Substitutions in a nanobody against a Parvarchaeum TFAR19-related protein

The target is the DNA-binding TFAR19-related protein from Parvarchaeum, or possibly one domain of it.

Target sequence: MEYGTNDIESLEQKKQLQKMRQEVLTKFLTKEARERLGNIKYGHPELADEVENMLIQSALTGRLKTIIDDKKLKELLQAISQPKKEQKIKFEDK

Starting nanobody, numbered sequentially rather than by an antibody scheme: QVKLEESGGGLVQAGGSLRLSCAASERPFGSSLAAWFRQAPGAEREFVAVIFLDIELTYYADSVKGRFTISRDNAKVTVYLQMNNLKREDTAVYFCAVTEESRQARYTENYQYWGQGTQVTVSS

Computed backbone of the complex, before any changes:
């Protein structure tokens, strides 16, 4: 009982954080940008997480004042990618 | 033609702070990225920090994350690097660079314009 109560409180805190993160991403990314970020997460989860954290931190500090479209998201992803062996990540438009 | 001029370098004791400035000579910031790089004697020039000029997002090399802050001043078209808790390994010539194209920020070949550099020396 006490074990389950502590797990419930920890899970609720985690759910609140995840909900806040999703609300920020939905507010500051266009639909197309969110779809691209979701696709990147399958192949390059660390890169996607870095971009998400950048956007969320900027939004929470009030510095992010514009909505990020797909073109800008591609620019961010390209700029911060760091292939150790000069690997290039290509992002195609449809 | 854009010309960049760094200032604010000098000698500082370990644990100290310095603030570097990079001033542009013309209305240059139609640029996408502004960055700081550094070069220690005998080493390759290495990435330090970048700012996306239109949206003020920032990204840092792991070695300086949490200690250095890149920023810009809209009124003067100046880019800054605040360096706190300086260490001996931070000793280097620091260069600012800008480019109009968004490319991989850590690679020097992707920047169109460079300053002449300012020396930062951290003593023990």
């Amino acid at each position: 009982m006490e074990y389950g109560t502590n797990d419930i409180e920890s899970l609720e805190q985690k759910k609140q954080l995840q909900k806040m993160r999703q609300e920020v991403l939905t507010k500051f990314l266009t639909k197309e940008a969110r779809e691209r970020l979701g696709n990147i997460k399958y192949g390059h989860p660390e890169l996607a997480d870095e971009v998400e954290n950048m956007l969320i931190q900027s939004a929470l500090t009030g510095r992010l004042k514009t909505i990020i479209d797909d073109k800008k998201l591609k620019e961010l992803l390209q700029a911060i990618s760091q292939p150790k062996k000069e690997q290039k990540i290509k992002f195609e438009d449809k | 033609q854009v010309k960049l001029e760094e200032s604010g370098g000098g000698l500082v004791q370990a644990g100290g702070s310095l603030r570097l400035s990079c001033a542009a000579s013309e209305r240059p910031f139609g640029s996408s990225l502004a960055a700081w790089f550094r070069q220690a004697p005998g080493a390759e020039r290495e990435f330090v920090a970048v700012i996306f000029l239109d949206i003020e997002l920032t990204y840092y090399a792991d070695s300086v994350k949490g200690r250095f802050t890149i920023s810009r001043d809209n009124a003067k078209v100046t880019v800054y690097l605040q360096m706190n808790n300086l260490k001996r390994e931070d000793t280097a010539v620091y260069f600012c660079a800008v480019t109009e194209e968004s490319r991989q920020a850590r690679y020097t070949e992707n920047y169109q314009y460079w300053g002449q550099g300012t020396q930062v020396t951290v003593s023990s």

All structures and outcomes described here are computed, and none has been measured in an experiment.

Round 1 makes the substitution T58→S in the binder's CDR2, where the threonine only grazes target M54 and R63. The variant comes out ahead of the starting design in the prediction and becomes the baseline, the design that new substitutions build on and are compared with. The serine still brushes target M54. Binder E56 gains a salt bridge with target R63, while binder A105 loses its packing against target A79. Removing the threonine's methyl group may let CDR2 settle differently beside the target arginine.

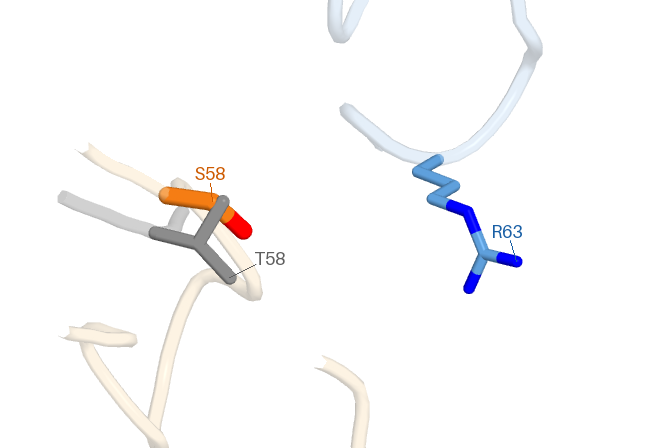
T58→S is shown with target R63, with the old side chain in gray, the new one in orange and the target in blue. Each close-up shows one of several predicted models, with close polar atoms joined by dashes; a bond that most other predictions lack is treated as absent in the text.

Round 2 tries S102→I + A105→V in CDR3. Binder S102 rests against target E75 and hydrogen-bonds to its backbone, and binder A105 shares a backbone hydrogen bond with target A79. Predicted binding is stronger, and both substitutions are carried forward. V105 keeps the backbone bond and adds packing against target A79, while I102 lightly contacts target K72, E75 and A79. Binder F52 and R106 also gain contacts with target I80. Modestly larger nonpolar side chains probably cover this helix better, though neither substitution can be credited alone.

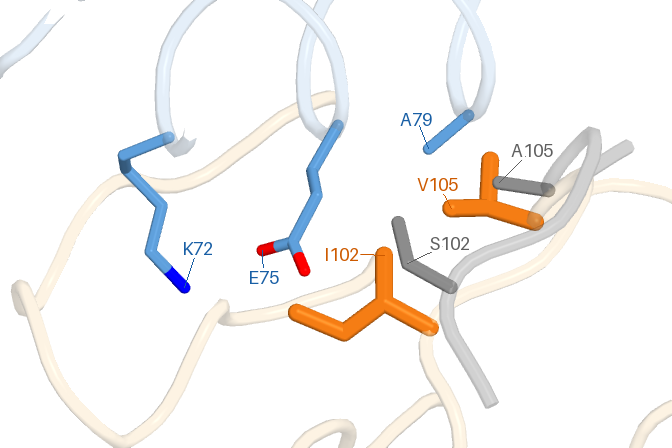
S102→I + A105→V is shown with target K72, E75 and A79.

Round 3 combines L57→P + R106→I. Binder L57, in CDR2, sits against the nonpolar target residues M54, L55 and L76, and binder R106, in CDR3, hydrogen-bonds to the backbone of target I80 and S81. The pair is predicted to be severely damaging, so the baseline stays. No reliable bound arrangement emerges, leaving no new contacts to inspect. Proline is a plausible culprit because it lacks leucine's reach and constrains the backbone, but the loss of the arginine may contribute.

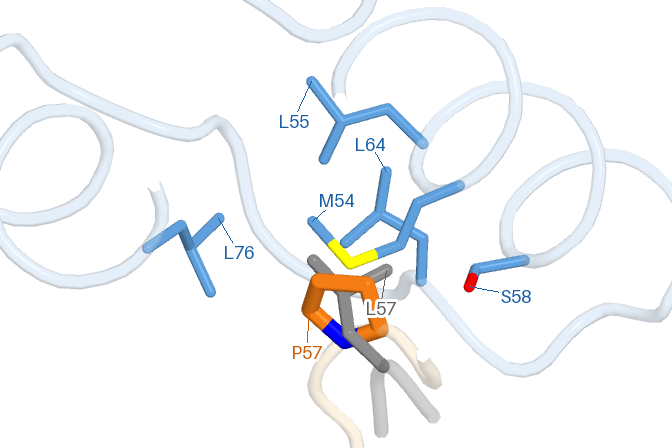
L57→P is shown with target M54, L55, S58, L64 and L76.

Round 4 introduces I55→L + Q104→R. In CDR2, I55 lies against target T66, I68 and K72, and in CDR3, Q104 hydrogen-bonds to the backbone of target S81. Predicted binding is about the same, and the pair is not kept. The leucine makes only glancing contacts over a wider patch, the arginine leans on target P83, and binder D54 loses its salt bridge with target K72. Either the gains and losses cancel, or these particular contacts matter little.

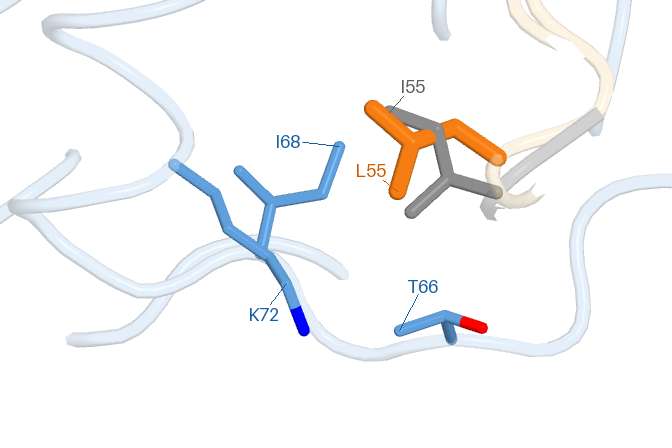
I55→L is shown with target T66, I68 and K72.

Round 5 makes Q104→P alone, again replacing the glutamine that bonds to the backbone of target S81. The substitution is predicted to be tolerated without a gain, and the baseline stands. The proline skims target Q78 and A79, and binder R106 loses its hydrogen bonds to target I80 and S81. This suggests that these polar contacts near the end of the target helix contribute little.

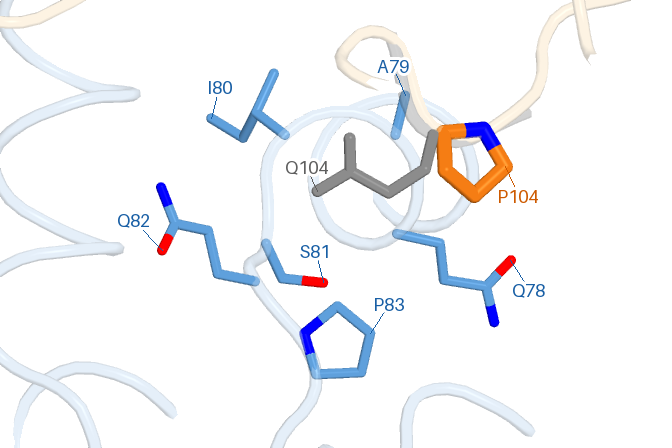
Q104→P is shown with the target stretch from Q78 to P83.

Round 6 tests F52→Y + Y107→W. Binder F52, in CDR2, presses against target L76, A79 and I80, whereas Y107, in CDR3, just reaches target P83 and K85. The variant comes out far behind in the prediction and is dropped. It cannot be placed on the target with confidence. One likely explanation is that tyrosine pushes a hydroxyl into a nonpolar patch with no hydrogen-bonding partner, although the larger tryptophan could also disturb CDR3.

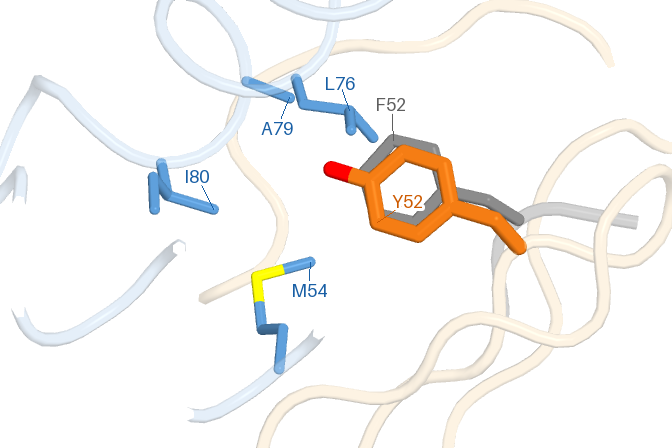
F52→Y is shown with target M54, L76, A79 and I80.

Round 7 changes neighbors in CDR3 with V105→W + R106→K. The valine nestles against target A79 and shares a backbone hydrogen bond with it, and the arginine bonds to the backbone of target I80 and S81. This pair is expected to reduce affinity sharply and is discarded. The modelled complex is too uncertain to yield contacts. Lysine preserves the charge, so suspicion falls more on tryptophan, which may not fit where the two backbones approach so closely.

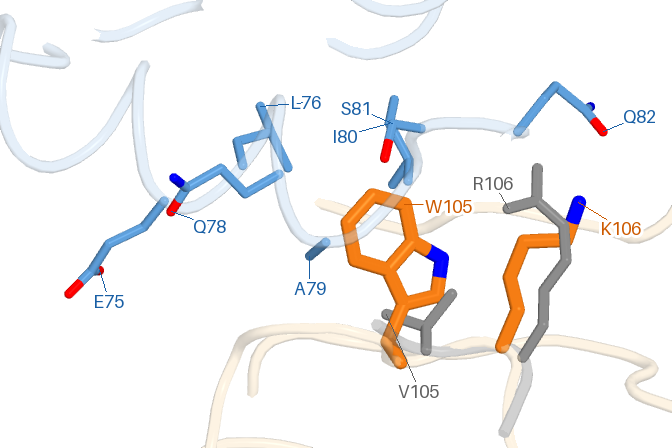
V105→W + R106→K is laid onto the earlier design's pose, with target E75, L76 and Q78 through Q82.

Round 8 pairs E56→M + R106→Y. Binder E56, in CDR2, uses its backbone to hydrogen-bond with target S58, and R106 bonds to the backbone of target I80 and S81. The prediction puts the variant about level with the baseline, which is retained. M56 keeps the backbone bond, which needs no particular side chain. Y106 bonds to the backbone of target I80 and lies against I80 and Q82, while binder D54 ends up near the like charge of target E75. The arginine appears replaceable, at least in this combination.

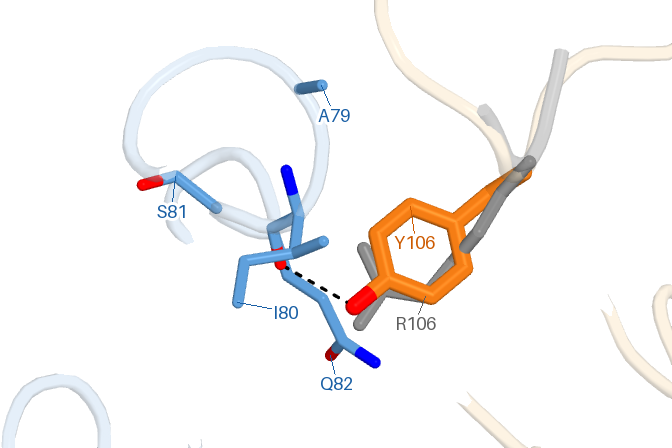
R106→Y is shown with target A79, I80, S81 and Q82.

Round 9 applies I102→Y + R106→S. The isoleucine has only faint contact with target K72, E75 and A79, and the arginine reaches the backbone of target I80 and S81. Expected affinity hardly changes, and neither substitution is adopted. Y102 settles against target K72, E75 and L76, but S106 has no lasting contact with the target. Better packing at one position may offset the loss at the other, or both effects may simply be small.

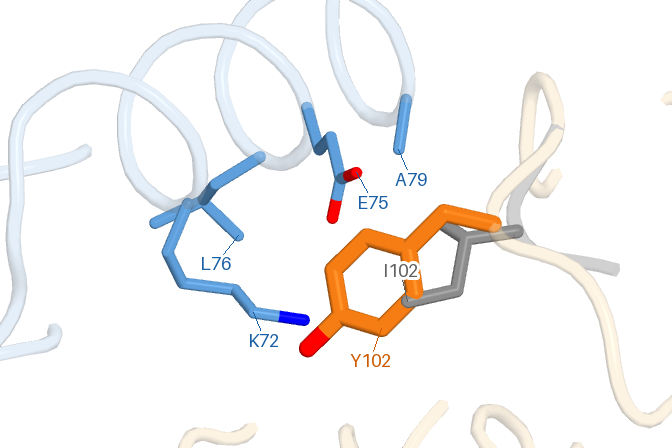
I102→Y is shown with target K72, E75, L76 and A79.

Round 10 makes E109→D at a CDR3 position with no consistent target contact. It is predicted to be neutral, and the baseline is unchanged. The aspartate also stays clear of the target, and binder R106 loses its bond to target S81. Shortening a side chain outside the interface while keeping its charge probably alters little that matters.

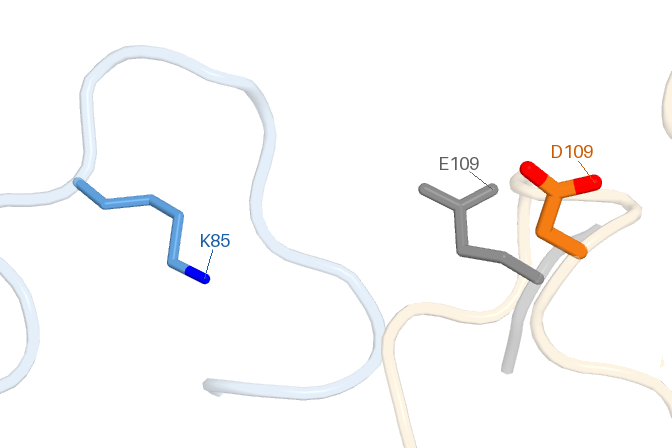
E109→D is shown with target K85.

Round 11 tries E56→Q + E109→W. Binder E56 has its backbone bond to target S58, and E109 has no regular partner on the target. Predicted binding is weaker, so the pair is set aside. Q56 keeps the bond and rests against target R63, W109 makes no persistent contact, and binder V105 gains packing with target I80. These contacts do not explain the decline. Removing two negative charges or adding a bulky ring to CDR3 might be responsible.

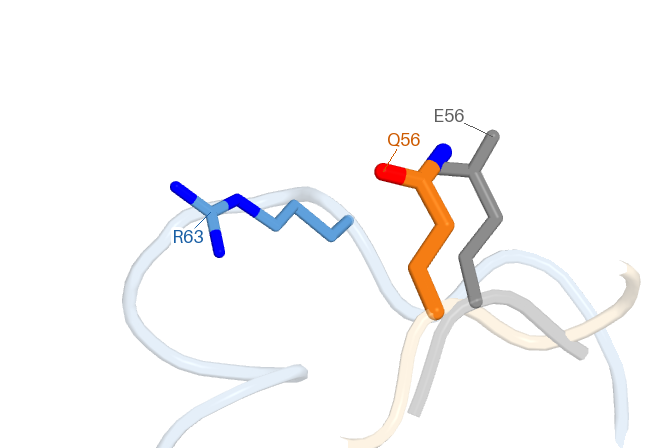
E56→Q is shown with target R63.

Round 12 introduces L57→M + Q104→M. The leucine fits against target M54, L55 and L76, and the glutamine bonds to the backbone of target S81. The variant comes out behind in the prediction and is not carried forward. M57 keeps the leucine's partners and adds target L64, while M104 forms a backbone bond with target A79 and contacts P83. A longer list of contacts therefore need not mean a better fit. Since position 104 accepts arginine and proline, the likelier cost is flexible methionine replacing branched leucine at 57.

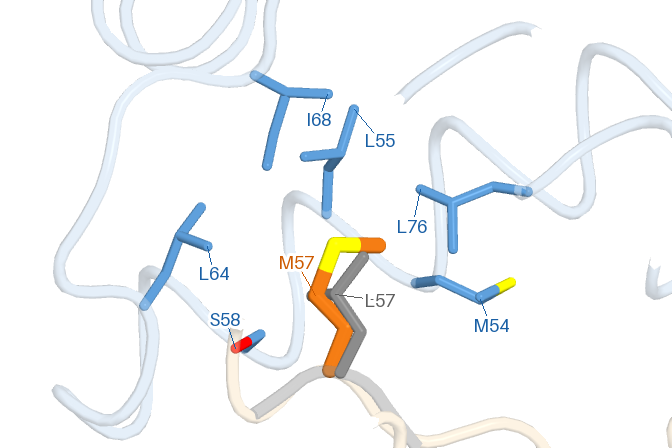
L57→M is shown with target M54, L55, S58, L64, I68 and L76.

Round 13 makes I55→T, replacing the binder isoleucine that lies along target T66, I68 and K72. Predicted binding is essentially unchanged, and the baseline holds. The smaller, more polar threonine retains only target K72. Binder L57 picks up target L64, while several other contacts lapse, including the backbone bond from binder E56 to target S58. Together with round 4, this suggests that position 55 does not need an exact fit.

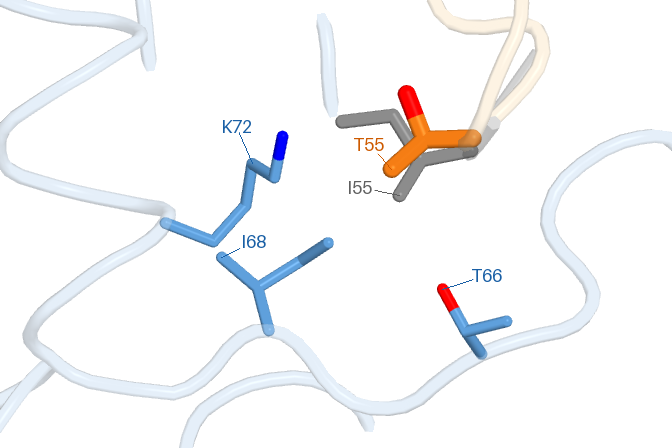
I55→T is shown with target T66, I68 and K72.

Round 14 tests Y59→R + R103→K. Binder Y59, in CDR2, lies across target E50, M54 and I80, and R103, in CDR3, only brushes target A79. Predicted binding is much weaker, and the pair is rejected. R59 forms a salt bridge with target E50 and still contacts M54 and I80, while K103 brushes target A79 as before. However, binder framework residue K65 loses its own salt bridge with target E50, and binder F52 and R106 lose contacts with target I80. The new arginine may displace an existing charge partner and unsettle the nearby packing.

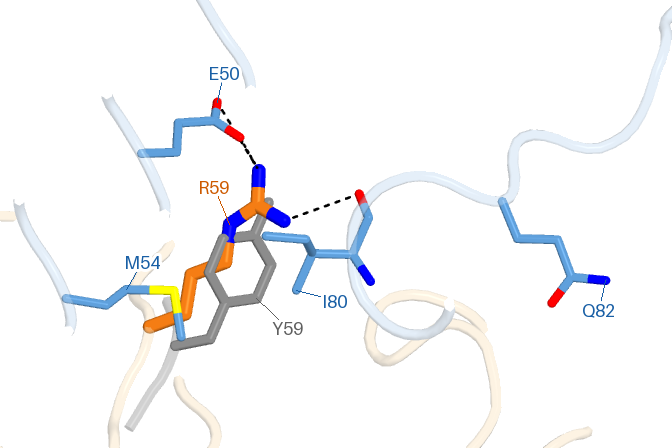
Y59→R is shown with target E50, M54, I80 and Q82.

Round 15 combines Y59→H + Y107→K. The first tyrosine covers target E50, M54 and I80, and the second grazes target P83 and K85. The pair is expected to enhance affinity, and the variant becomes the baseline. H59 preserves the packing and adds a hydrogen bond to target E50, which keeps its salt bridge with binder K65. K107 has no stable target contact. Elsewhere, binder E56 gains packing against target R63, while binder I55, Q104 and R106 give up contacts. A compact polar ring may engage target E50 without displacing the framework lysine, though a contribution from K107 cannot be excluded.

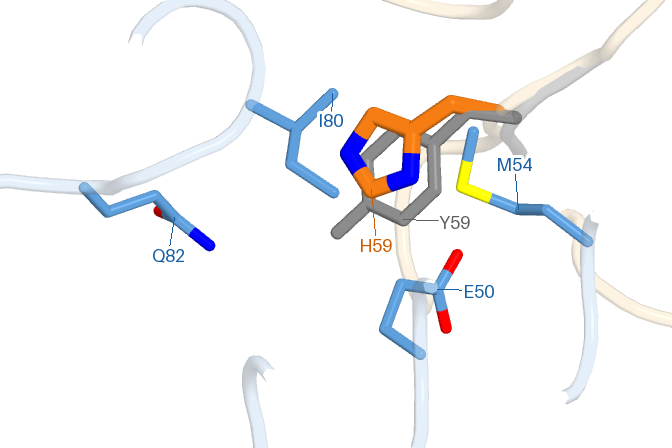
Y59→H is shown with target E50, M54, I80 and Q82.

Round 16 makes R103→K alone, where the binder arginine has slight contact with target A79. The substitution is predicted to be tolerated but brings no advantage, and it is not kept. The lysine makes the same slight contact. This points to Y59→R as the damaging substitution in round 14, although the baseline has changed since then.

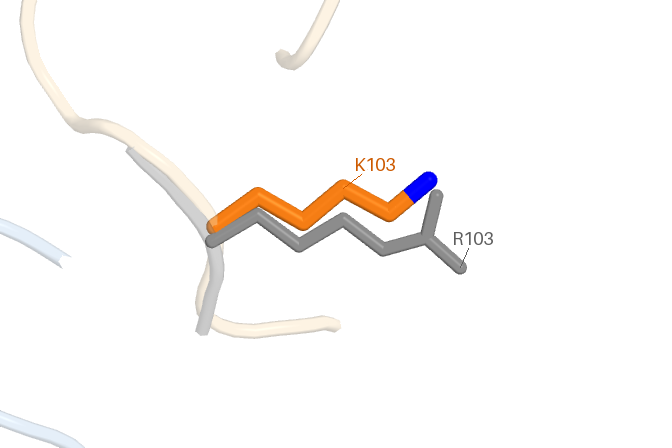
R103→K is shown with no target residue close enough to be drawn.

The best design overall is the one from round 15, carrying T58→S + Y59→H + S102→I + A105→V + Y107→K. It comes out far ahead of the starting nanobody in the prediction, and its interface is modelled with confidence.

Final sequence: QVKLEESGGGLVQAGGSLRLSCAASERPFGSSLAAWFRQAPGAEREFVAVIFLDIELSHYADSVKGRFTISRDNAKVTVYLQMNNLKREDTAVYFCAVTEEIRQVRKTENYQYWGQGTQVTVSS

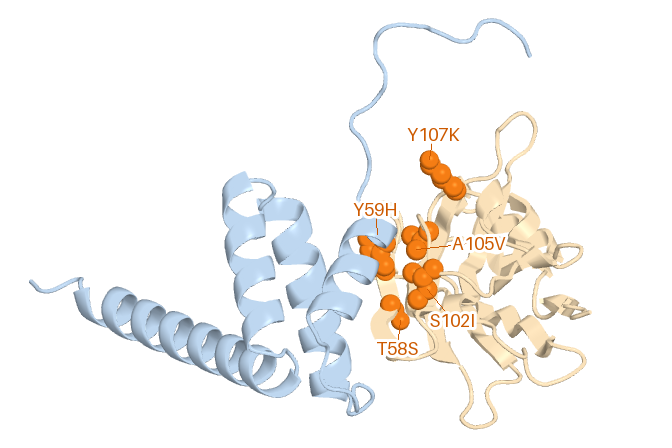
The whole final complex is shown with the target in pale blue, the binder in pale orange and the side chains that differ from the start as orange spheres.

The predictions favor a binder that covers the target's nonpolar helical surface at M54, L55, L76, A79 and I80 with well-fitted hydrophobic side chains. In the binder, that means phenylalanine at 52, leucine at 57 and a small residue such as valine at 105, whose backbone bonds to target A79. That valine is favored together with isoleucine at 102, beside target E75, and serine is preferred to threonine at binder 58. At the polar edge, the favored arrangement has binder H59, introduced together with K107, sharing target E50 with binder K65. Binder D54 pairs with target K72, although one variant loses that bridge at no net predicted cost.

Binder positions 55, 103, 104 and 106 appear more forgiving. The predictions argue against arginine at 59 and, less certainly because they were tried only in pairs, against proline or methionine at 57, tyrosine at 52 and tryptophan at 105. They also disfavor E56→Q + E109→W. Overall, they favor preserving the hydrophobic core and its neighboring charge pair at target E50 over adding contacts for their own sake.